# Editing a minibinder against a Cof-like phosphohydrolase

The target is a Cof-like phosphohydrolase of the HAD superfamily, and the binder is an 85-residue helical miniprotein. All structures and outcomes here come from a structure prediction model rather than measurement, so real binding may differ.

Target sequence: MVRAFHLAFGLDARSTPTEVPPALAAHRGELLAEEAAEVAEVSVGGPLDRLAHELADVVYVAYGTALVHGIDLDAVIAEVHRSNMTKLGPDGRVSRRADGKVLKGDHYEAPDVSGVLRRQGWTPPTAGTATTPGA

Starting binder: GETDEESVARQARILAGINPDKYLRRLRELVEKVKAASRIEDGEERQRAFAALRRRSGRLKRLFKGYESPEADRLFAEFDRVAAQ

A model of the two together, with the target as the first chain:
Amino acid sequence: MVRAFHLAFGLDARSTPTEVPPALAAHRGELLAEEAAEVAEVSVGGPLDRLAHELADVVYVAYGTALVHGIDLDAVIAEVHRSNMTKLGPDGRVSRRADGKVLKGDHYEAPDVSGVLRRQGWTPPTAGTATTPGA
Amino acid sequence: GETDEESVARQARILAGINPDKYLRRLRELVEKVKAASRIEDGEERQRAFAALRRRSGRLKRLFKGYESPEADRLFAEFDRVAAQ
């Protein structure tokens, strides 16, 4: 969906996670910041259809930024979701403090986003060169 | 080949040109907000409002870079005139 848009209009769409030029990264950050600011503007007092539109724009731009970097964002979201759900206890119940705050259970697992990206073909920029200390 | 700076400029122009009415509407809204902020009596409150609105206007200006729009140019100039008061 968003990939088809990038291809049709000549916007960057990569297949493998990679670092991009700083100017492109900054531009994508500005695009997302603008849409997030609009959501904040219309969150109180709407109307609701404008809020829905601005929320969709945030999601659309976020997926576009993932394409620019060659990230399969659905896979990253799935890993974040898996991690969040490990905050439940082994019985599938939520532990809470007296104030109602959700506690991390004994079985909580932090998200392994680096692992997701490496499975997509990401080569971390410094990992392969960190083993040349004899210099 | 295309340099990194040329690529960013091209992509910014493409994105602005696809939906310029969205950004123009937001810029018109910012002009109305800065006019309202100019009527705030408390000087510190007014300057805080101006600072926030200037940040938003500056970002829109950067997102329009490379896309020619006489209406956008007029609205940015009007914003700046009001914010300078």

The binder meets the target with two helices. Early in helix 1, its I14, L15 and I18 cover a hydrophobic patch formed by target F5, F9, L11 and L31, while its Q11 hydrogen-bonds to target D12. Further along, binder K22, R25, R26 and K33 face an acidic surface made of target E34, E35, E38, E41, E54 and D57. Helix 2 lays binder R56, R59, L60, R62 and L63 along the target helix that carries E30, E34 and E38.

Each trial edits the parent sequence, meaning the best design so far, and is compared with it.

## Trial 1: L15E

Binder L15, nestled against target F5, L11 and L31, becomes glutamate. Predicted affinity is essentially unchanged. The glutamate loses target F5 but keeps the leucine contacts and forms a salt bridge with target R28, which may offset the lost packing. The edit is not kept.

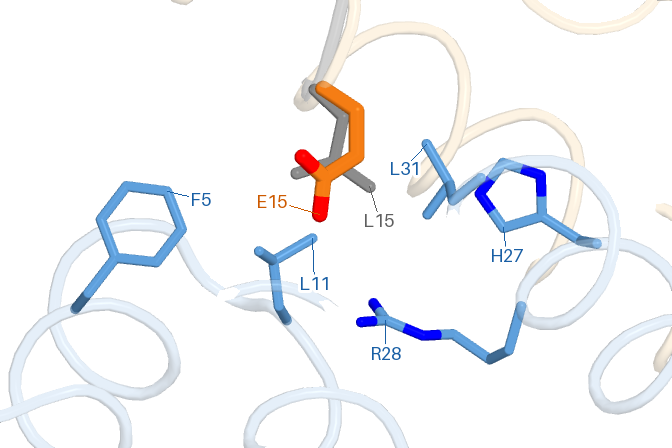
Binder L15E beside target F5, L11, R28 and L31, with the old side chain in gray, the new one in orange and target residues in blue. Here and below, any dashes link polar atoms that lie close in one sampled model; the text goes by what most predictions agree on, which may be fewer bonds.

## Trial 2: L15M/R26Y/E29Y/L63I

Tyrosines replace binder R26, which pairs with target E34, E35, E38 and E54, and binder E29, which pairs with target R50. Binder L15 and L63, both against target L31, take other hydrophobic side chains. Predicted affinity decreases sharply, and the model cannot place the binder reliably. Losing the arginine's salt bridges is a plausible cause, though no edit is isolated.

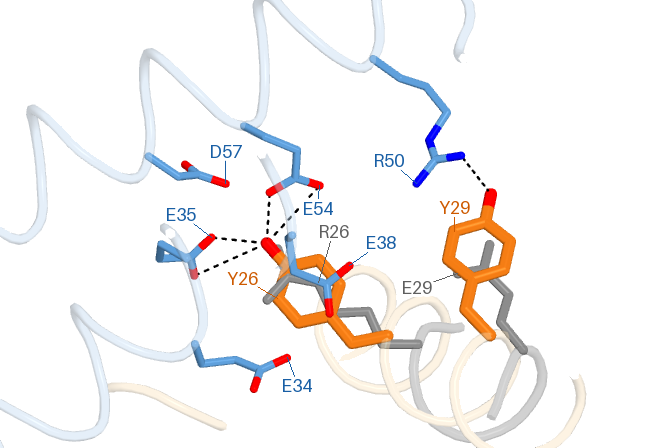
Binder R26Y and E29Y with target E34, E35, E38, R50 and E54.

## Trial 3: I18V

Binder I18 rests on target F5 and F9, and valine trims it by one carbon. Predicted affinity holds steady. Valine still reaches both rings, so the extra carbon seems dispensable. The parent sequence keeps isoleucine.

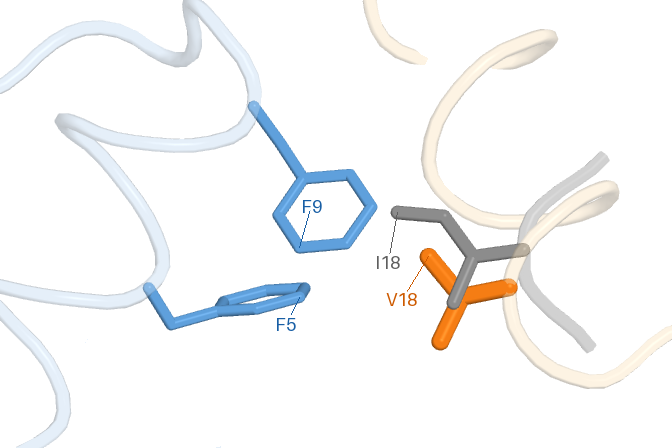
Binder I18V next to target F5 and F9.

## Trial 4: A12Y/L15I/R25H/R59K

This trial changes binder A12, against target H27, and binder L15 in the hydrophobic patch, along with the arginines that pair with target E54 and E34. The result is a large decrease in predicted affinity. No dependable pose emerges, so crowding by tyrosine in alanine's small space is only one possible explanation.

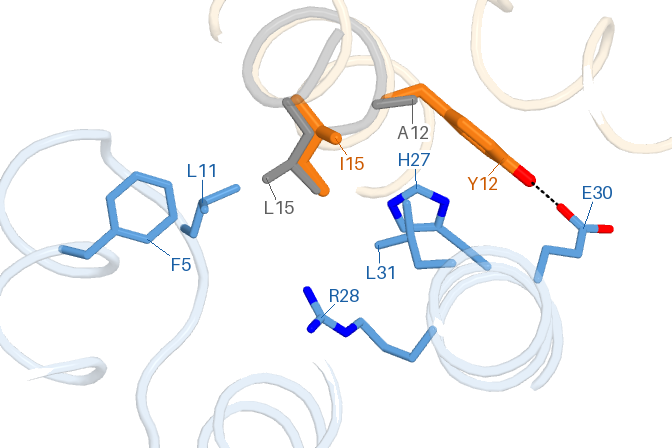
Binder L15I and A12Y near target F5, L11, H27 and L31.

## Trial 5: I14Y

Tyrosine replaces binder I14, which touches target L11. Predicted affinity stays about level. The ring keeps that contact, and binder Y23 gains a hydrogen bond to target E35, but binder V8 and Q11 give up some contacts. These shifts may cancel, and the edit is set aside.

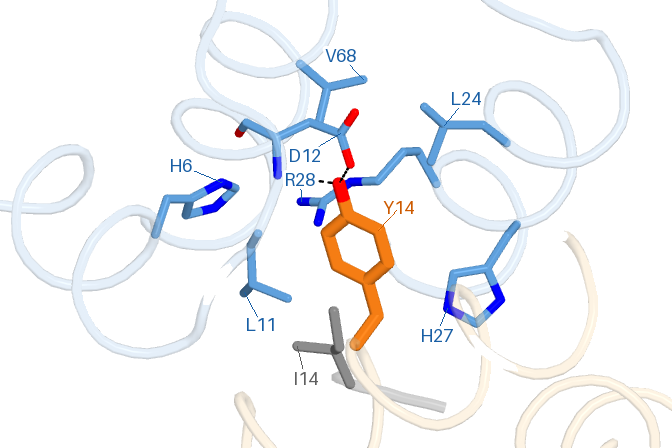
Binder I14Y near target H6, L11 and D12, with the old binder laid onto the new pose.

## Trial 6: Q11I/I18R/R59K/L63F

Before these edits, binder Q11 hydrogen-bonds to target D12, binder I18 covers target F5 and F9, and binder R59 and L63 lie against target E30 and E34. Predicted affinity decreases steeply, leaving the binding geometry uncertain. Isoleucine cannot make glutamine's side-chain hydrogen bonds, and arginine brings charge to a hydrophobic site, so either could contribute.

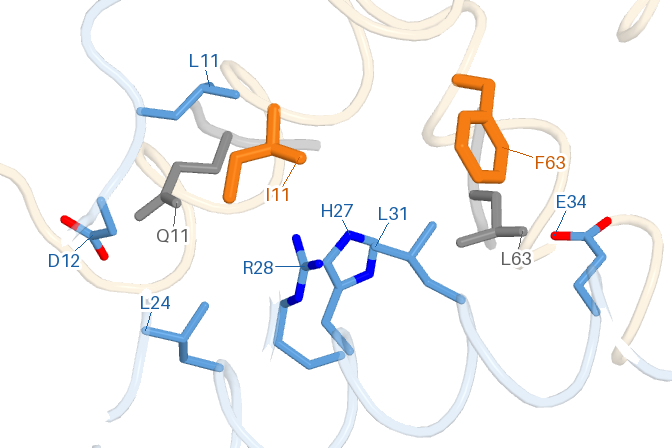
Binder Q11I and L63F with target L11, D12, L31 and E34.

## Trial 7: L15T/I18V/R56T/R59Y

Binder L15 and I18 in the hydrophobic patch get smaller, while binder R56 and R59, both salt-bridged to target E34, become neutral. A large decrease in predicted affinity follows, with no trustworthy pose. I18V is tolerated alone, which points toward the other edits or their combination, perhaps through the loss of positive charge on helix 2.

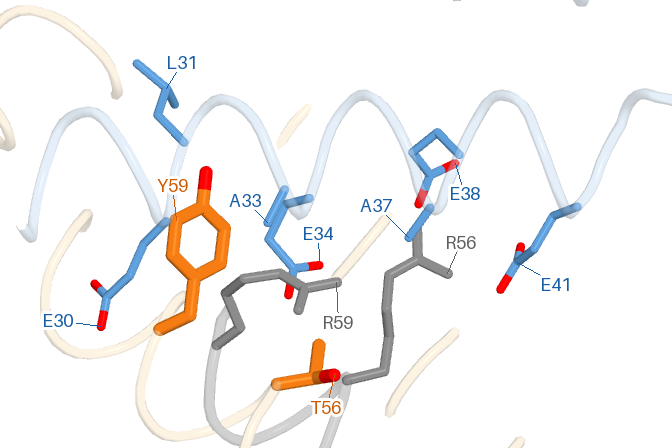
Binder R59Y and R56T facing target E30, A33, E34 and E38.

## Trial 8: R25D

Binder R25 pairs with target E54 but also sits near the positive target R50. Aspartate reverses its charge. Predicted affinity hardly moves. The aspartate makes no lasting contact, and binder R56 loses its bridge to target E34. Attraction and repulsion may have roughly balanced for the old arginine, which stays in the parent sequence.

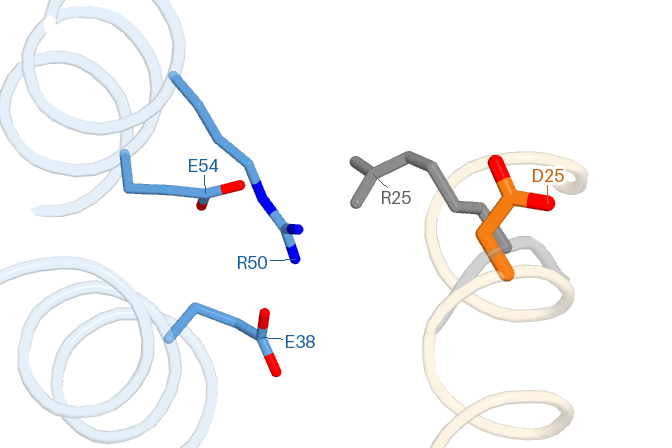
Binder R25D near target E38, R50 and E54.

## Trial 9: S7E/Y23F/E29R/I40L

Binder S7 grazes target D12, binder Y23 skims target L31, E34 and E35, and binder E29 lies between target E38 and R50. Binder I40 is in a loop with no regular target contact. With all four edited, predicted affinity is about the same.

The new R29 bridges to target E38 and E41 but is close to target R50, and the new E7 puts negative charge beside target D12. Binder Q11 and L15 also lose some contact. Gains and costs may offset each other, and none of the edits is kept.

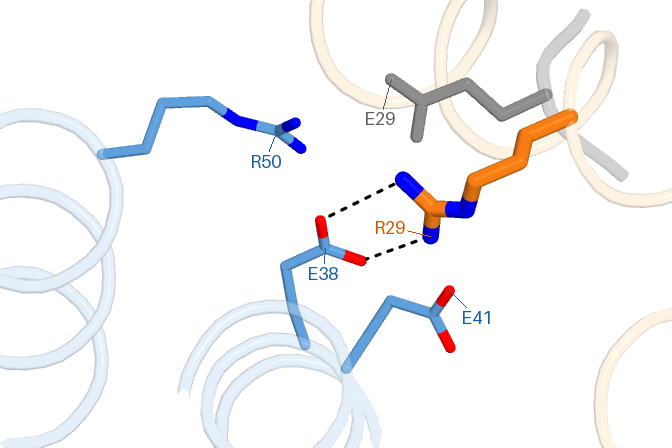
Binder E29R among target E38, E41 and R50.

## Trial 10: S7R/V8A/Y23W/E29R

Binder S7, near target D12, now becomes arginine, and the lightly engaged binder Y23 becomes tryptophan. Binder V8, against target A23, L24 and H27, shrinks to alanine, and E29R again replaces the partner of target R50. Predicted affinity increases, and this design becomes the parent sequence.

Binder R7 forms a salt bridge with target D12, despite lying near target R14. The tryptophan settles against target L31 and E34, binder R29 pairs with target E38 and E41, and the alanine retains only target A23. Better charge matching and a broader ring probably help, but the credit belongs to the set.

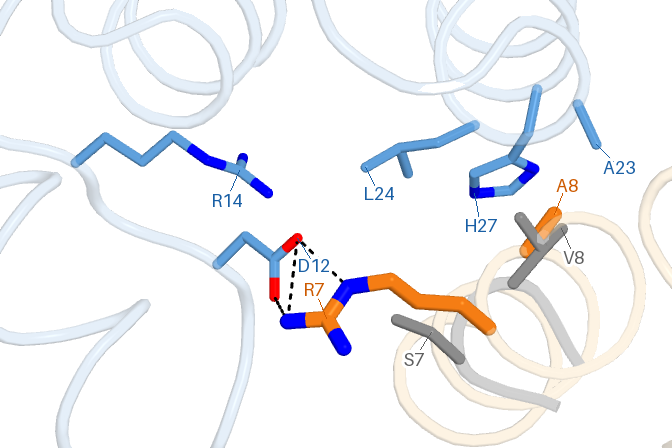
Binder V8A and S7R with target D12, R14, A23, L24 and H27.

## Trial 11: A8M/R26E/K33R/L63M

Binder R26, surrounded by target glutamates, itself becomes glutamate. The other edits alter the binder's contacts with target A23 (A8M), target E41 (K33R) and target E30, L31 and E34 (L63M). Predicted affinity decreases greatly, and the model finds no convincing arrangement. Repulsion within the acidic cluster is a likely contributor.

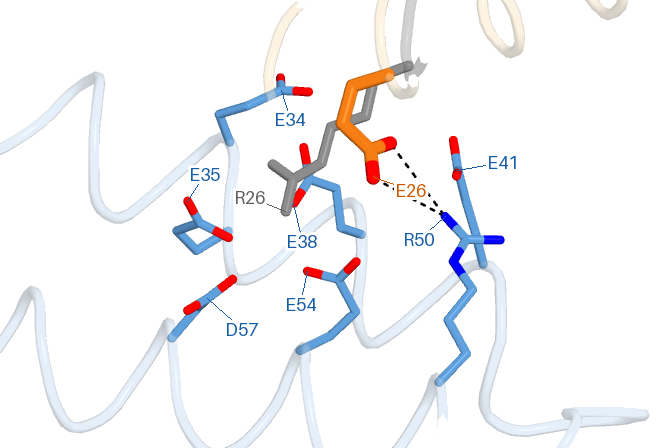
Binder R26E facing target E34, E35, E38, E54 and D57.

## Trial 12: Q11R/A12N/K33R/R59N

In the parent sequence, binder Q11 contacts target L11 and D12, binder A12 brushes target H27, and binder K33 and R59 pair with target E41 and E34 respectively. Editing them together decreases predicted affinity.

The binder shifts, bringing its new R11 onto target F9. Its R33 keeps the salt bridge, while its N59 offers target E34 only a hydrogen bond. Binder D4 and R7 lose target P21 and D12, suggesting that the start of helix 1 is less well seated.

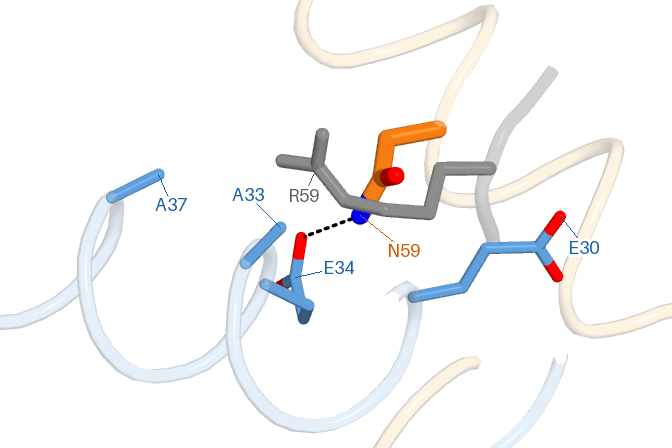
Binder R59N beside target E30, A33, E34 and A37.

## Trial 13: R29H

Histidine replaces binder R29, the partner of target E38 and E41. Predicted affinity decreases. The shorter, mostly neutral side chain finds no stable partner, and the pose shifts, again detaching binder D4 and R7. Arginine's reach and charge appear to help hold this parent sequence in place, even though the set containing it in trial 9 brings no net gain.

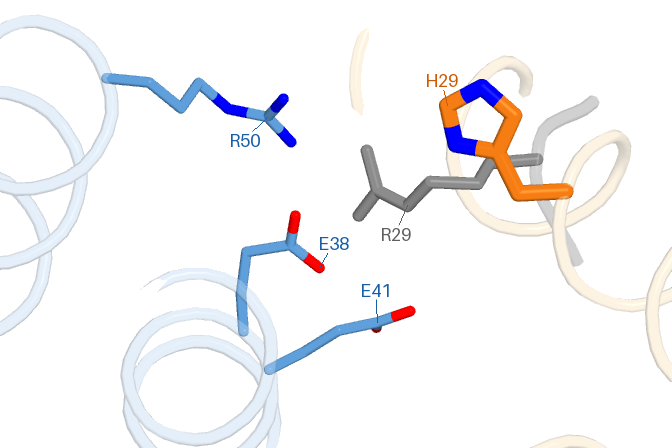
Binder R29H with target E38, E41 and R50.

## Trial 14: Q11R/L15F/K22R/R62V

Binder Q11 and L15, both touching target L11, grow larger. Binder K22, paired with target E35 and D57, becomes arginine, and binder R62, paired with target E30, becomes valine. There is a steep decrease in predicted affinity. Added bulk and a lost charge could both matter, but the pose is too uncertain to tell.

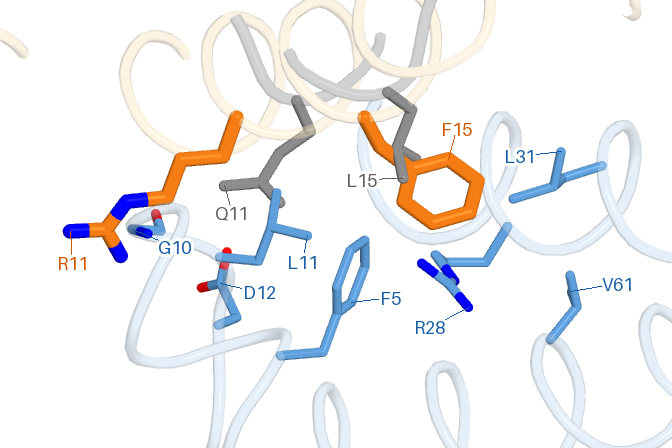
Binder L15F and Q11R near target F5, L11, D12 and L31.

## Trial 15: L63Y

Binder L63 fits against target E30, L31 and E34, and here becomes tyrosine. The edit decreases predicted affinity. Tyrosine keeps only target L31. Binder R59 loses its packing against target A33 and E34, and binder R26 its bridge to target E34. Despite added contacts from binder R29 and K33, the larger ring seems to disturb the fit along this target helix.

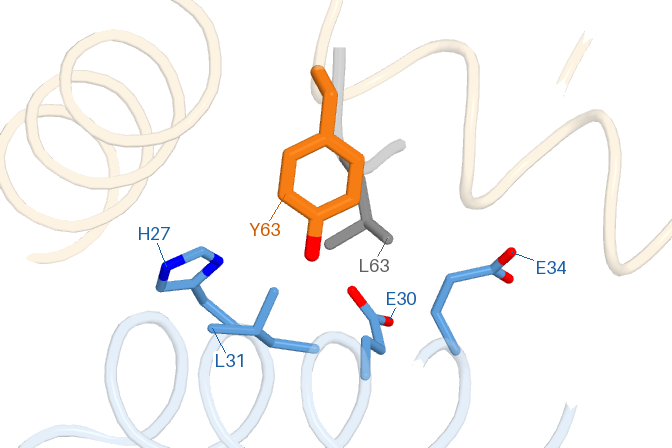
Binder L63Y beside target H27, E30, L31 and E34.

## Trial 16: P20A

Binder P20 lies within helix 1 and has no persistent contact with the target. It becomes alanine. Predicted affinity increases substantially, and the edit joins the parent sequence.

Alanine makes no lasting contact either. Earlier in the helix, however, binder R7, A8 and A12 gain packing against target D12, L24 and H27 respectively, while binder W23 loses target E34. Proline lacks the backbone NH needed for helical hydrogen bonding, whereas alanine favors helices. A more regular helix probably seats these residues better.

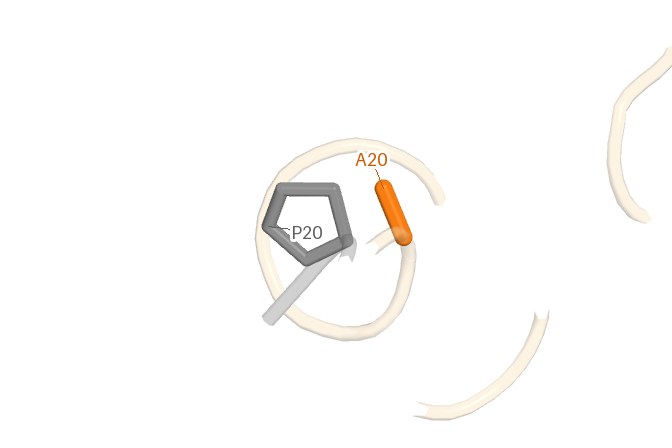
Binder P20A, with no target residue close enough to be drawn.

## Trial 17: L15D

Binder L15, now resting against target L11 and H27, becomes aspartate. Predicted affinity shows little change. The aspartate hydrogen-bonds to target H27 and touches target L31, while binder Q11 gains target L24 and binder I14 loses target F9. As with glutamate, a polar interaction may compensate for lost hydrophobic contact. The parent sequence retains leucine.

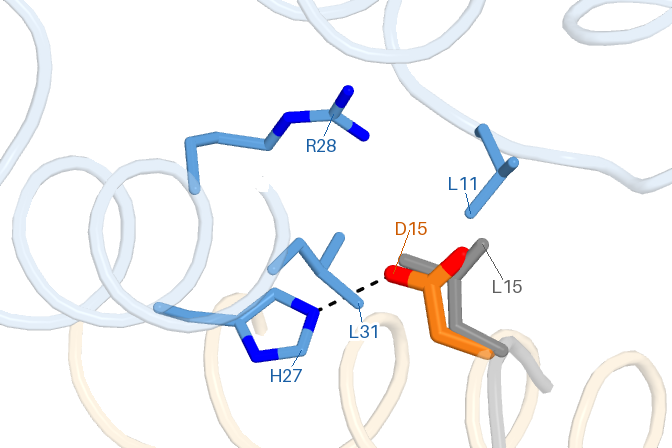
Binder L15D with target L11, H27, R28 and L31.

## Trial 18: R10A/L15F/R59M/L63M

Alanine replaces binder R10, which hydrogen-bonds to the backbone of target G10, and phenylalanine replaces binder L15 beside target L11 and H27. Binder R59 and L63, both against target E30 and E34, become methionines. Predicted affinity decreases markedly.

The backbone hydrogen bond disappears, and the phenylalanine meets target L31. Binder M59 touches target A33 and A37 but cannot form a salt bridge, while binder M63 keeps leucine's partners. The missing polar interactions may explain part of the loss.

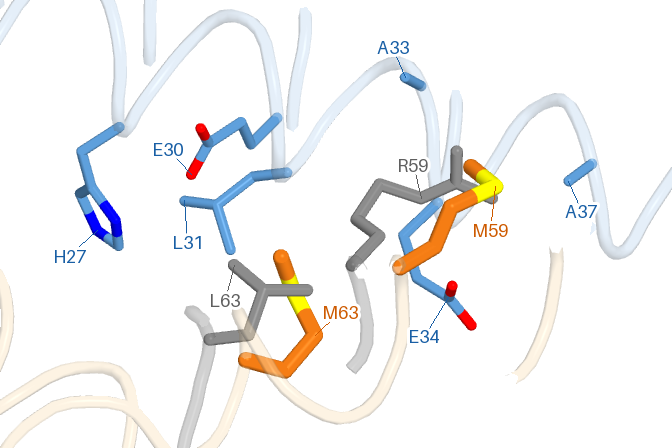
Binder L63M and R59M along target E30, L31, A33, E34 and A37.

## Trial 19: Q11L/W23H/R56K/L60R

These edits replace binder Q11, hydrogen-bonded to target D12, binder W23 and L60, against target L31 and E34 respectively, and binder R56, paired with target E34, E38 and E41. Predicted affinity decreases by a wide margin, and the edits are dropped. With no reliable pose, the cause is unresolved, though losing glutamine's hydrogen bonds may play a part.

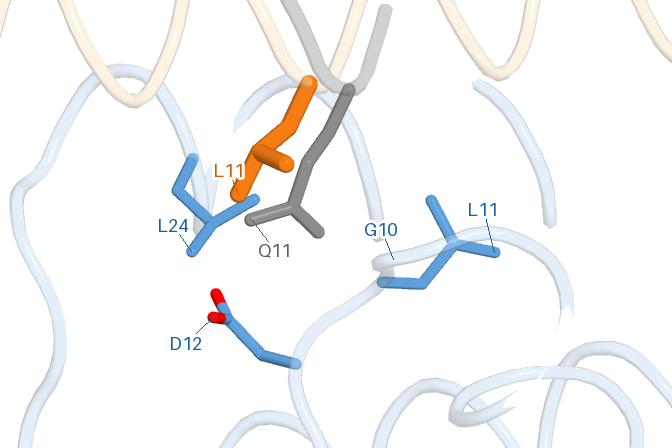
Binder Q11L near target G10, L11, D12 and L24.

## The final design: S7R/V8A/P20A/Y23W/E29R

The best design comes from trial 16 and includes the edits of trial 10. Its predicted affinity is far higher than that of the starting binder, and its interface is modelled with confidence.

Final binder: GETDEERAARQARILAGINADKWLRRLRRLVEKVKAASRIEDGEERQRAFAALRRRSGRLKRLFKGYESPEADRLFAEFDRVAAQ

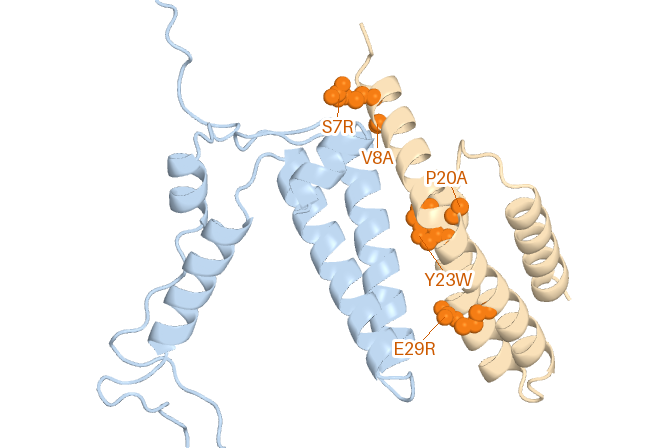
The final complex, with the target in pale blue, the binder in pale orange and the side chains changed by S7R/V8A/P20A/Y23W/E29R as orange spheres.

## What this target wants from a binder

The predictions favor long, positive side chains facing the target's acidic surface. Binder K22, R26, R29 and K33 on helix 1, and R56, R59 and R62 on helix 2, supply them. The evidence is most direct for binder R29, where histidine alone decreases predicted affinity. Every trial that changes binder R26 or R59 also loses ground, though always alongside other edits. Binder R25, by contrast, tolerates charge reversal.

They also favor a first helix free of the proline at binder position 20, where alanine gives the only gain from a single edit. In the resulting model, binder R7, R10 and Q11 make polar contacts with the target loop from G10 to D12, and the small binder A8 and A12 sit against target A23, L24 and H27.

The favored design places hydrophobic side chains at binder positions 14 and 18, over target F5, F9 and L11, with some freedom in size. Its W23 and L63 meet target L31, and leucine is preferred to tyrosine at binder position 63. Binder position 15 accepts leucine or an acidic residue that can reach target H27 or R28.

The predictions argue against stripping positive charge from the core of the interface, putting a bulky ring at binder position 63, or replacing several established contacts at once, including the hydrogen bonds of binder Q11.